Shaping a nanobody against a blue copper protein

The nanobody covers a patch of loops and short helices, with many nonpolar side chains, on a bacterial blue (type 1) copper domain-containing protein.

Target sequence: MSSPPLDRYPNFGGSPTTNVHAMTPNMVTIRSGGSVNFIVSGLHNIAIYDDGVTPTDINIALTTPTTSATPPVLPIIDDPNRRIYRGVDPSLQSRDRVEVVNFAAPGTYLVICGVLPHFAGGMYGYVRVLPN

Starting nanobody: QVQLVESGGGLVQPGGSLRLSCAASGFTSPPILMAWFRQAPGKEREGVSWLANKVGPITYVDSVKDRFTISRHNANNTVYLQMNMLKPEDTAIYYCAAIEYPGYSEYDYGYYYWGQGTQVTVSS

The predicted pose of the binder on its target:
């Protein structure tokens, strides 16, 4: 997303047929020791997994809360395996925010939206961290 | 109108197999997640298996791993649960569940649609 941080109203967009949950860009490259600003607009959670984790490795059975029997329950993926960052729960915090994550070691880190239906719908990306 | 219709339940001896089916209809777009849940008498409903349509994870609760297999037939919008090596503790009502892509309103993050359930009984 190339829009300015200060011009960031919640993007809970128009009709159901046009509402898209996406991570843009879906690949960012930095050098080790660098940081990424995740500009969040909407009901989203940032979770980041260690080098080599792919979307199919994520255990989507592990959520908070553990039941989804009562709408509008927000099931957020909470798989701790090889997780390096557990971001803000959007049901408890501002949905229009910036989360900053520093990456010390080289690797290719999977970043997901932890909101279960958003992840299942393809809302993920990568941070590629190159050696200095 | 969204409908999930389960079938294939029944009475089976320990060690036996059953294949559950869930036919989905009425969604405005294909569901992004299909899942099986079960509820044994006197217990809370628990997740059994999940199939994410787009990203591809297939997940099982540990107690059924290597015995149950979830699969989908895209042409019919049907999800299956193949249950092998059944045990008495697998006795439960099995529910199909689905999440539609959450685009109804700015507060929708998706919610499960539920079938009526199908009884699976594993005789001791």
């Amino acid at each position: 997303m190339s829009s300015p941080p200060l011009d960031r109203y919640p993007n809970f967009g128009g009709s159901p047929t046009t509402n898209v949950h996406a991570m843009t860009p879906n690949m960012v490259t930095i050098r080790s020791g660098g940081s990424v600003n995740f500009i969040v607009s909407g009901l989203h959670n940032i979770a980041i997994y260690d080098d080599g984790v792919t979307p199919t490795d994520i255990n989507i059975a592990l959520t908070t809360p553990t039941t989804s029997a009562t709408p509008p329950v927000l099931p957020i993926i909470d798989d701790p395996n090889r997780r390096i960052y557990r971001g803000v729960d959007p049901s408890l915090q501002s949905r229009d925010r910036v989360e900053v994550v520093n990456f010390a070691a080289p690797g290719t880190y999977l970043v997901i939206c932890g909101v279960l239906p958003h992840f299942a719908g393809g809302m993920y990306g990568y941070v590629r961290v190159l050696p200095n | 109108q969204v409908q999930l219709v389960e079938s294939g339940g029944g009475l089976v001896q320990p060690g036996g197999s059953l294949r559950l089916s869930c036919a989905a209809s009425g969604f405005t777009s294909p569901p992004i997640l299909m899942a099986w849940f079960r509820q044994a008498p006197g217990k809370e409903r628990e997740g059994v298996s999940w199939l994410a349509n787009k990203v591809g994870p297939i997940t099982y609760v540990d107690s059924v791993k290597d015995r149950f297999t979830i699969s989908r037939h895209n042409a019919n919008n049907t999800v299956y649960l193949q249950m092998n090596m059944l045990k008495p503790e697998d006795t439960a009502i099995y529910y199909c569940a689905a999440i539609e892509y959450p685009g109804y309103s700015e507060y929708d993050y998706g919610y499960y649609y539920w079938g009526q359930g199908t009884q699976v009984t594993v005789s001791s």

All structures here are modeled, so every effect on binding is a prediction rather than a measurement. Numbering runs sequentially along each chain, without an antibody scheme. Each step swaps nanobody residues in the template, the best design so far.

Problem: I32 in CDR1 rests against target P117, A120 and G121. Is I32→E predicted to be affinity-enhancing, affinity-reducing or neutral?

Solution: Strongly affinity-reducing, and no reliable pose emerges. Burying a charge against this nonpolar helix is probably too costly.

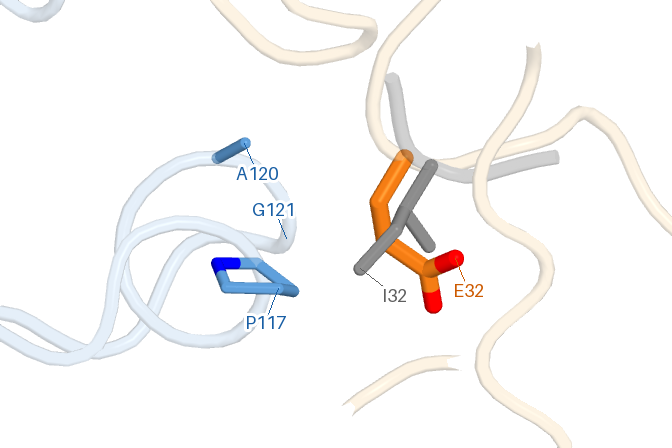
I32→E beside target P117, A120 and G121, with the old side chain gray, the new one orange and target residues blue. Dashes in these pictures mark polar contacts in a single prediction; some don't hold up in repeat predictions, and the text doesn't count them.

Problem: T59 in CDR2 touches target A61. In CDR3, P102 meets target P117, G103 grazes target N19, and Y109 covers target L43, L74, P75 and V115. Any predicted binding penalty from T59→W, P102→W, G103→D and Y109→L?

Solution: Yes, a penalty. In a shifted pose, W59 and D103 form hydrogen bonds with target I58 and N19, respectively, but W102 and L109 find no lasting partner. The lost packing may outweigh the new bonds.

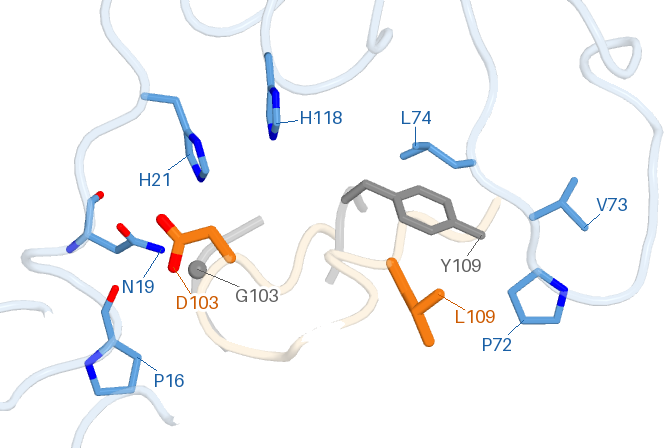
Y109→L and G103→D, with target N19, V73 and L74.

Problem: L33 contacts target L116 and K54 meets target G121, while G103 and Y107 brush target N19 and R95. What's the predicted verdict on L33→I, K54→T, G103→A and Y107→N?

Solution: Very unfavorable: much weaker binding is expected. With no trustworthy pose and several swaps at once, the cause stays open.

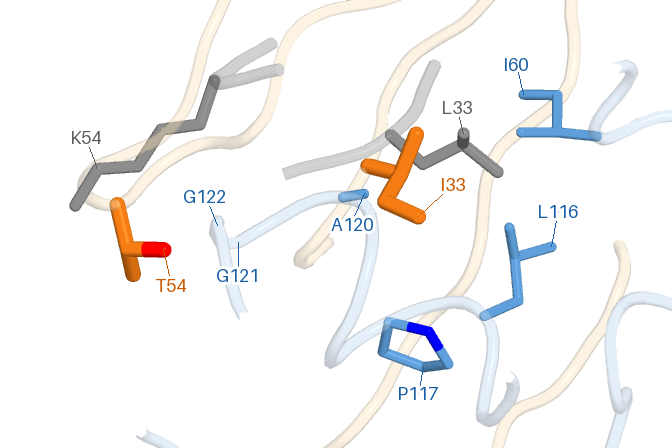
L33→I and K54→T, with target L116, A120 and G121.

Problem: Y111 in CDR3 lies against target P71. How does Y111→I fare in the model compared with the template?

Solution: It fares worse. I111 makes no stable contact, although the nanobody's Y112 takes over at target P71. A flat aromatic ring may suit that proline better than a branched chain does.

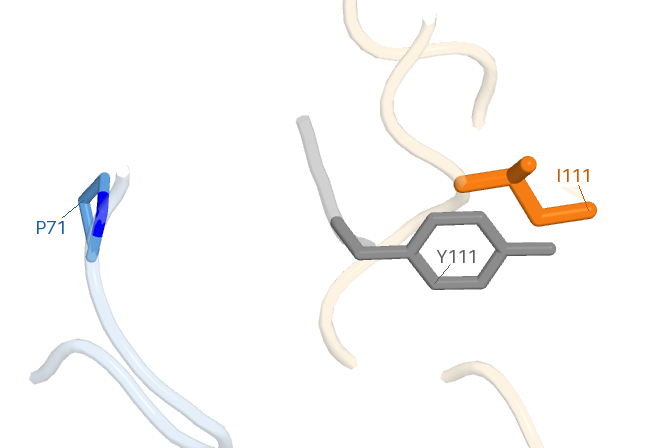
Y111→I, with target P71.

Problem: P102 and Y111 touch target P117 and P71, Y109 covers the patch around target L74, and E106 has no regular partner. Should P102→K, E106→S, Y109→D and Y111→R enhance predicted affinity, reduce it or leave it alone?

Solution: They reduce it, and the pose is uncertain. Placing charges against nonpolar surface is a plausible cause.

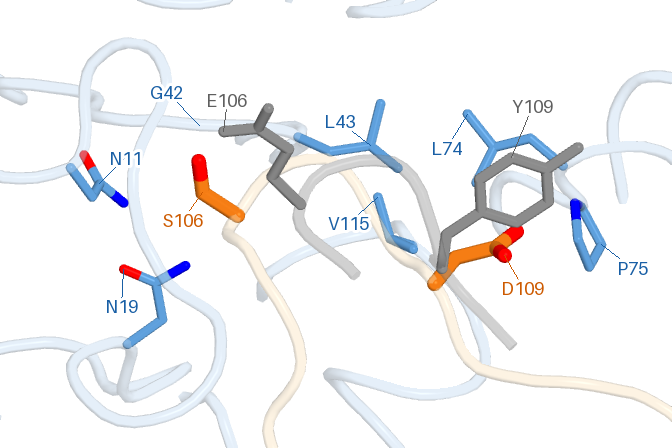
Y109→D and E106→S, with target L43, L74, P75 and V115.

Problem: P57 in CDR2 sits against target T56, I60 and F119. I99 and Y111 meet target P117 and P71, and Y107 skims target R95. Any modeled penalty from P57→K, I99→L, Y107→F and Y111→H?

Solution: None, and no bonus either, so the template stays. K57 hydrogen-bonds to the backbone of target T56 and I58, and L99 still meets target P117. F107 and H111 lack stable contacts, and V55 leaves target G122 and Y124, so gains and losses may cancel.

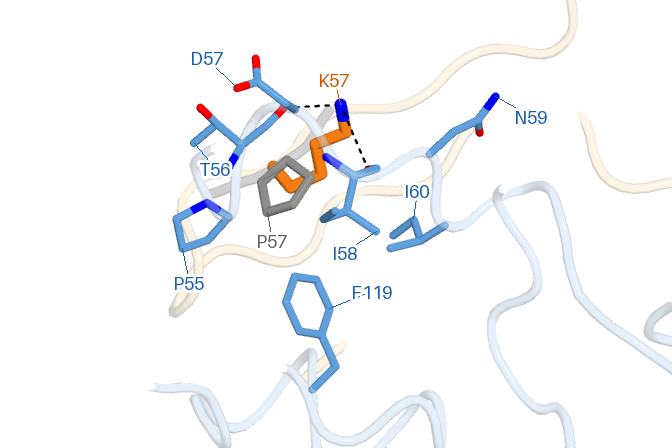
P57→K, with target T56, I58 and I60.

Problem: P57 still rests on target T56, I60 and F119. What's the binding verdict on P57→A alone?

Solution: Favorable: stronger predicted binding, and the swap enters the template. A57 touches only target I60, but K54 and T59 gain hydrogen bonds to the target backbone at G121 and I60. Trading rigid proline for small alanine probably lets CDR2 settle more comfortably.

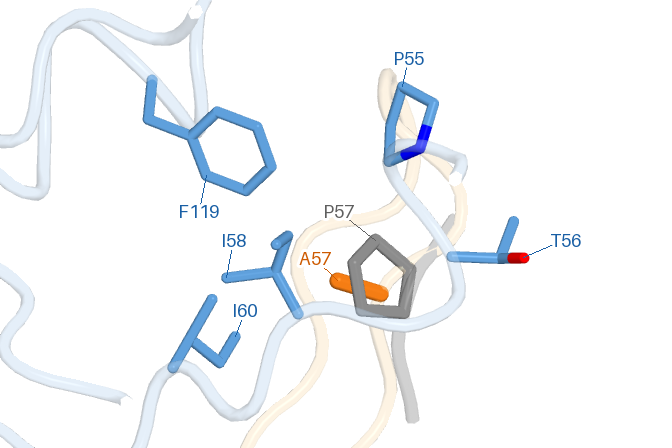
P57→A, with target T56, I60 and F119.

Problem: G103 now just reaches target P16. How does G103→W fare in the prediction?

Solution: It fares better and is carried forward. W103 makes a backbone-to-backbone hydrogen bond with target N19. That bond needs no tryptophan ring, so the contacts explain the gain only partly. Replacing flexible glycine may also steady CDR3.

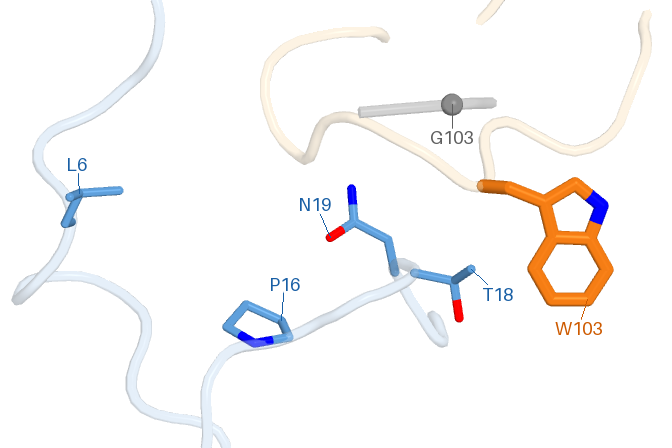
G103→W, with target P16, T18 and N19.

Problem: Y112, late in CDR3, lightly touches target T67 and L116. Is Y112→W computed to be affinity-enhancing, affinity-reducing or neutral?

Solution: Neutral, and the template keeps tyrosine. W112 leans on target P71, but this contact apparently adds little by itself.

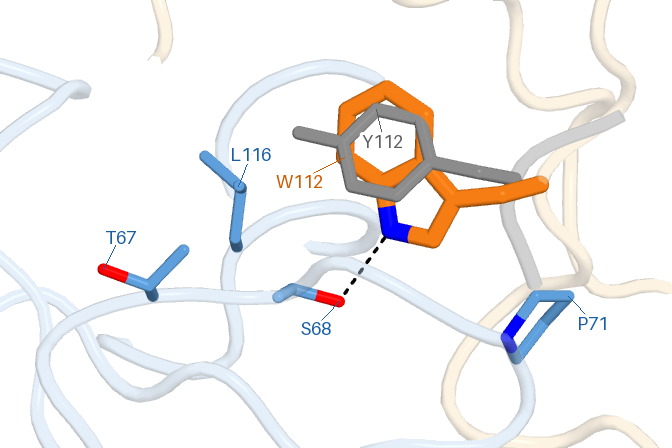
Y112→W, with target T67, P71 and L116.

Problem: Y101 hydrogen-bonds to the backbone of target H21 and lies against target H21 and G121. Y104 and Y107 meet target T18 and R95, and Y111 grazes target P72. Any predicted penalty from Y101→L, Y104→W, Y107→P and Y111→K?

Solution: Yes, a penalty. L101 contacts target H21 and H118 but lacks the hydroxyl for that bond. W104 only brushes target P16, P107 and K111 hold nothing, and P102 loses target H21 and P117. Removing these tyrosines together seems to loosen CDR3.

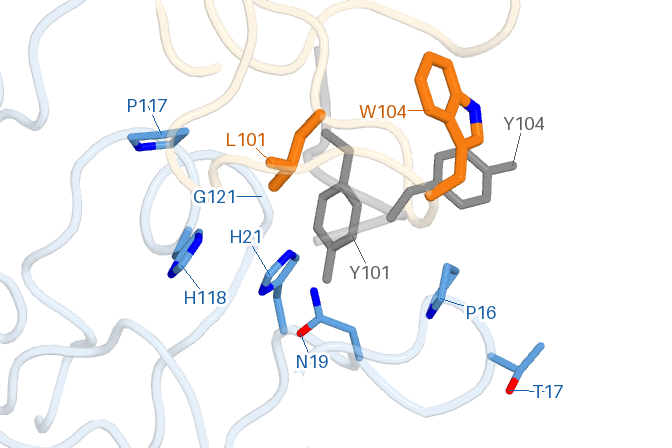
Y101→L and Y104→W, with target P16, H21 and H118.

Problem: L33 in CDR1 nestles against target L116. What's the verdict on L33→R?

Solution: Very unfavorable: far weaker predicted binding, with no dependable pose. Long, charged arginine probably cannot fit where two leucines meet.

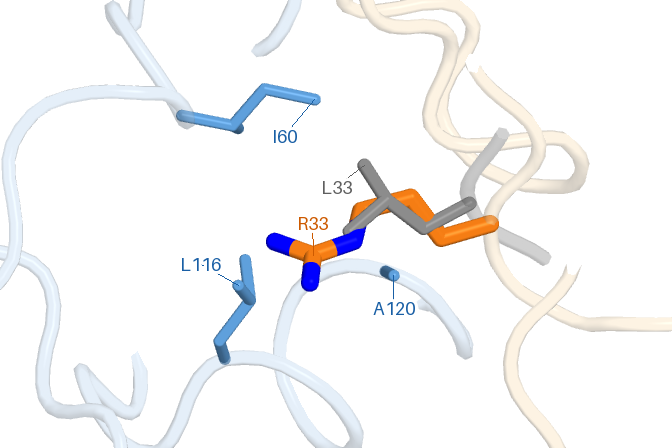
L33→R, with target I60, L116 and A120.

Problem: E106 in CDR3 makes glancing contact with target R95. How does E106→Y compare with the template in the model?

Solution: It fares about equally and is not kept. Y106 finds no consistent partner, though Y104 gains target T17. Position 106 appears peripheral in this pose.

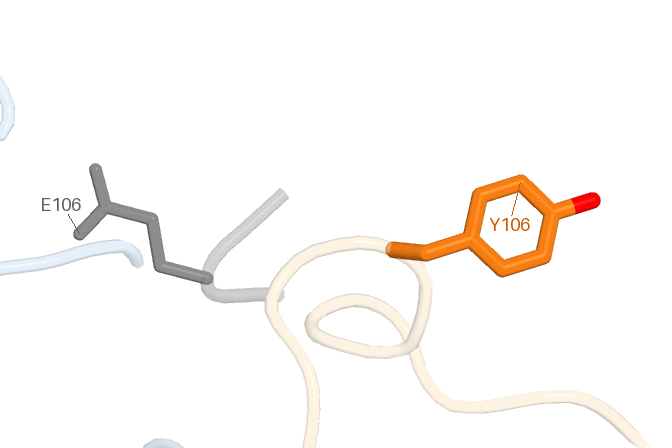
E106→Y, with the old binder laid onto the new pose and no target residue near enough to draw.

Problem: I32 touches target P117, A120 and G121. Only faint contacts link I99 to target P117, E106 to target R95, and Y112 to target T67 and L116. Are I32→V, I99→L, E106→Y and Y112→W together predicted to be affinity-enhancing, affinity-reducing or neutral?

Solution: Affinity-enhancing, and all four join the template. The pose shifts: V32 keeps target P117 and A120, L99 reaches target V73, and Y106 meets target P16. W112 rests on target P71 and hydrogen-bonds to the backbone of target P72, while Y101 moves its hydrogen bond from target H21 to H118. The swaps at 106 and 112 are neutral singly, so the gain may come from the other two or from the combination.

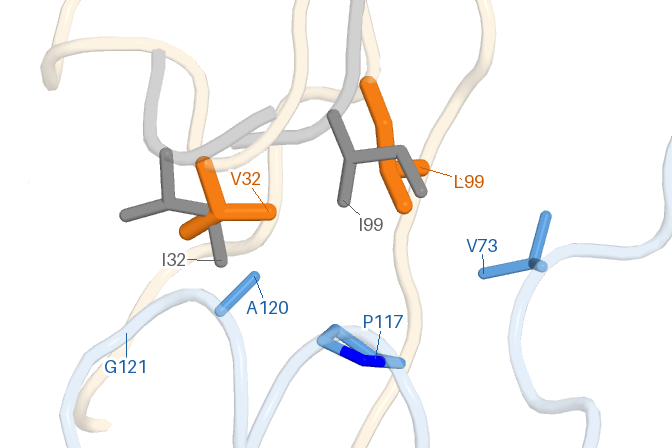
I32→V and I99→L, with target V73, P117 and A120.

Problem: W103 now covers target H21, H118 and G121, while Y104 and Y106 meet target T17 and P16. D108 touches target L43 and hydrogen-bonds to target H118. Any computed penalty from W103→G, Y104→W, Y106→S and D108→S?

Solution: Yes, a penalty. G103, W104 and S106 merely skim the surface around target N19, and S108 loses the hydrogen bond. Y109 regains target L43 and L74, apparently too little to make up the loss.

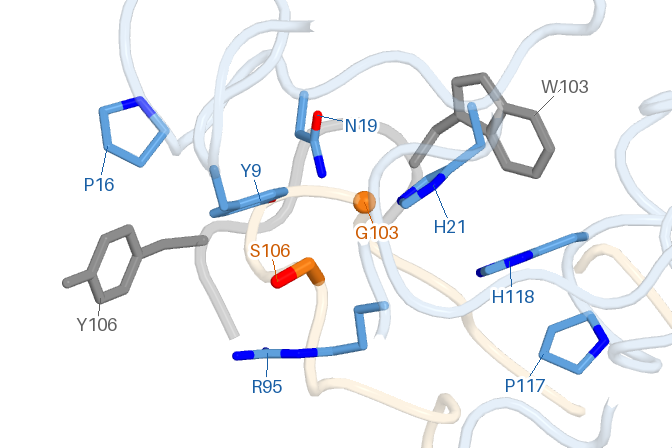
W103→G and Y106→S, with target P16, H21 and H118.

Problem: Y101 contacts target L74, P117 and H118, hydrogen-bonding to the histidine. Y106 meets target P16, Y109 grazes target V73, and W112 holds target P71 and P72. What's the verdict on Y101→F, Y106→D, Y109→D and W112→D?

Solution: Very unfavorable: much weaker modeled binding. The pose moves and all four positions disengage. Phenylalanine lacks the bonding hydroxyl, and aspartates are probably poor substitutes for rings against prolines, though no single swap can be blamed.

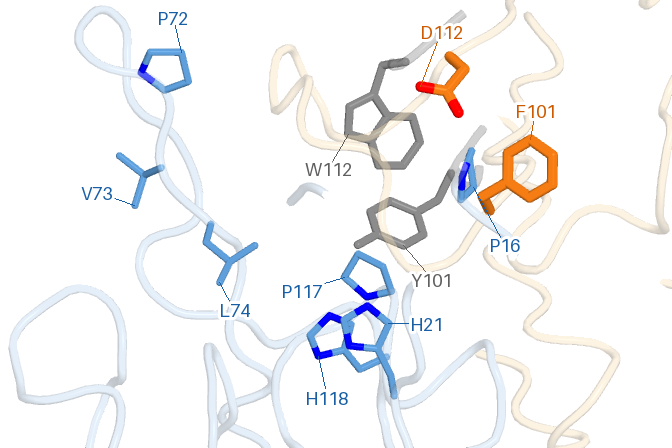
Y101→F and W112→D, with target P72, L74, P117 and H118.

Problem: L33 and A57 touch target L116 and I60, D108 engages target L43 and H118, and W112 holds target P71 and P72. How does a variant with L33→N, A57→I, D108→L and W112→F fare in the prediction?

Solution: It fares far worse. In an altered pose, I57 and L108 reach more nonpolar surface, but N33 scarcely meets target L116 and F112 loses its hold. The hydrogen bonds from nanobody positions 59, 108 and 112 also vanish, which the extra packing seemingly cannot repay.

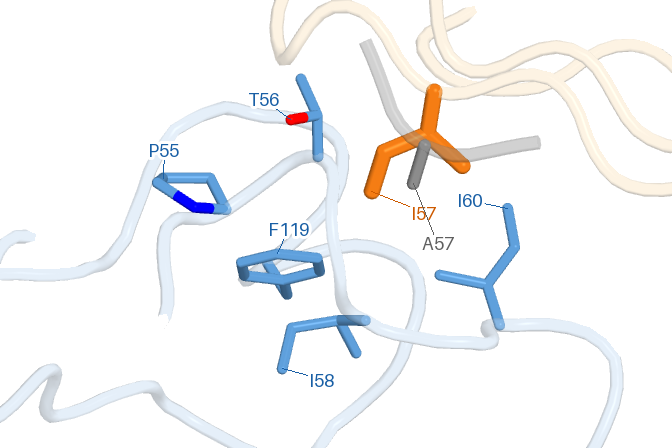
A57→I, with target P55, I60 and F119.

The best design overall carries I32→V, P57→A, I99→L, G103→W, E106→Y and Y112→W. It is predicted to bind far better than the start, with a confidently modeled interface.

Final nanobody: QVQLVESGGGLVQPGGSLRLSCAASGFTSPPVLMAWFRQAPGKEREGVSWLANKVGAITYVDSVKDRFTISRHNANNTVYLQMNMLKPEDTAIYYCAALEYPWYSYYDYGYWYWGQGTQVTVSS

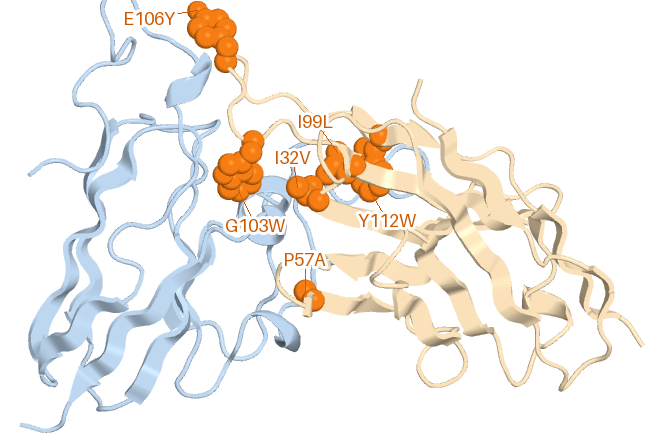
The final complex, with the target pale blue, the binder pale orange and side chains that differ from the start as orange spheres.

What does this target want? The predictions favor aliphatic side chains against the target helix from L116 to G121, with valine or isoleucine at nanobody position 32 and leucine at 33. In CDR2 they favor small alanine at 57, with K54 and T59 bonding to the target backbone and W50 and V55 supplying packing.

In CDR3 they favor L99 against target V73 and a set of aromatic rings: Y101 and W103 around target H118, Y104 and Y106 by target T17 and P16, and W112 on target P71. Y101 and D108 add hydrogen bonds to target H118. Of these CDR3 residues, only W103 shows a benefit on its own.

The predictions disfavor glutamate at 32, arginine at 33, and replacing several CDR3 rings with small or charged side chains. New contacts alone do not ensure a predicted gain, especially when existing packing or hydrogen bonds are lost in exchange.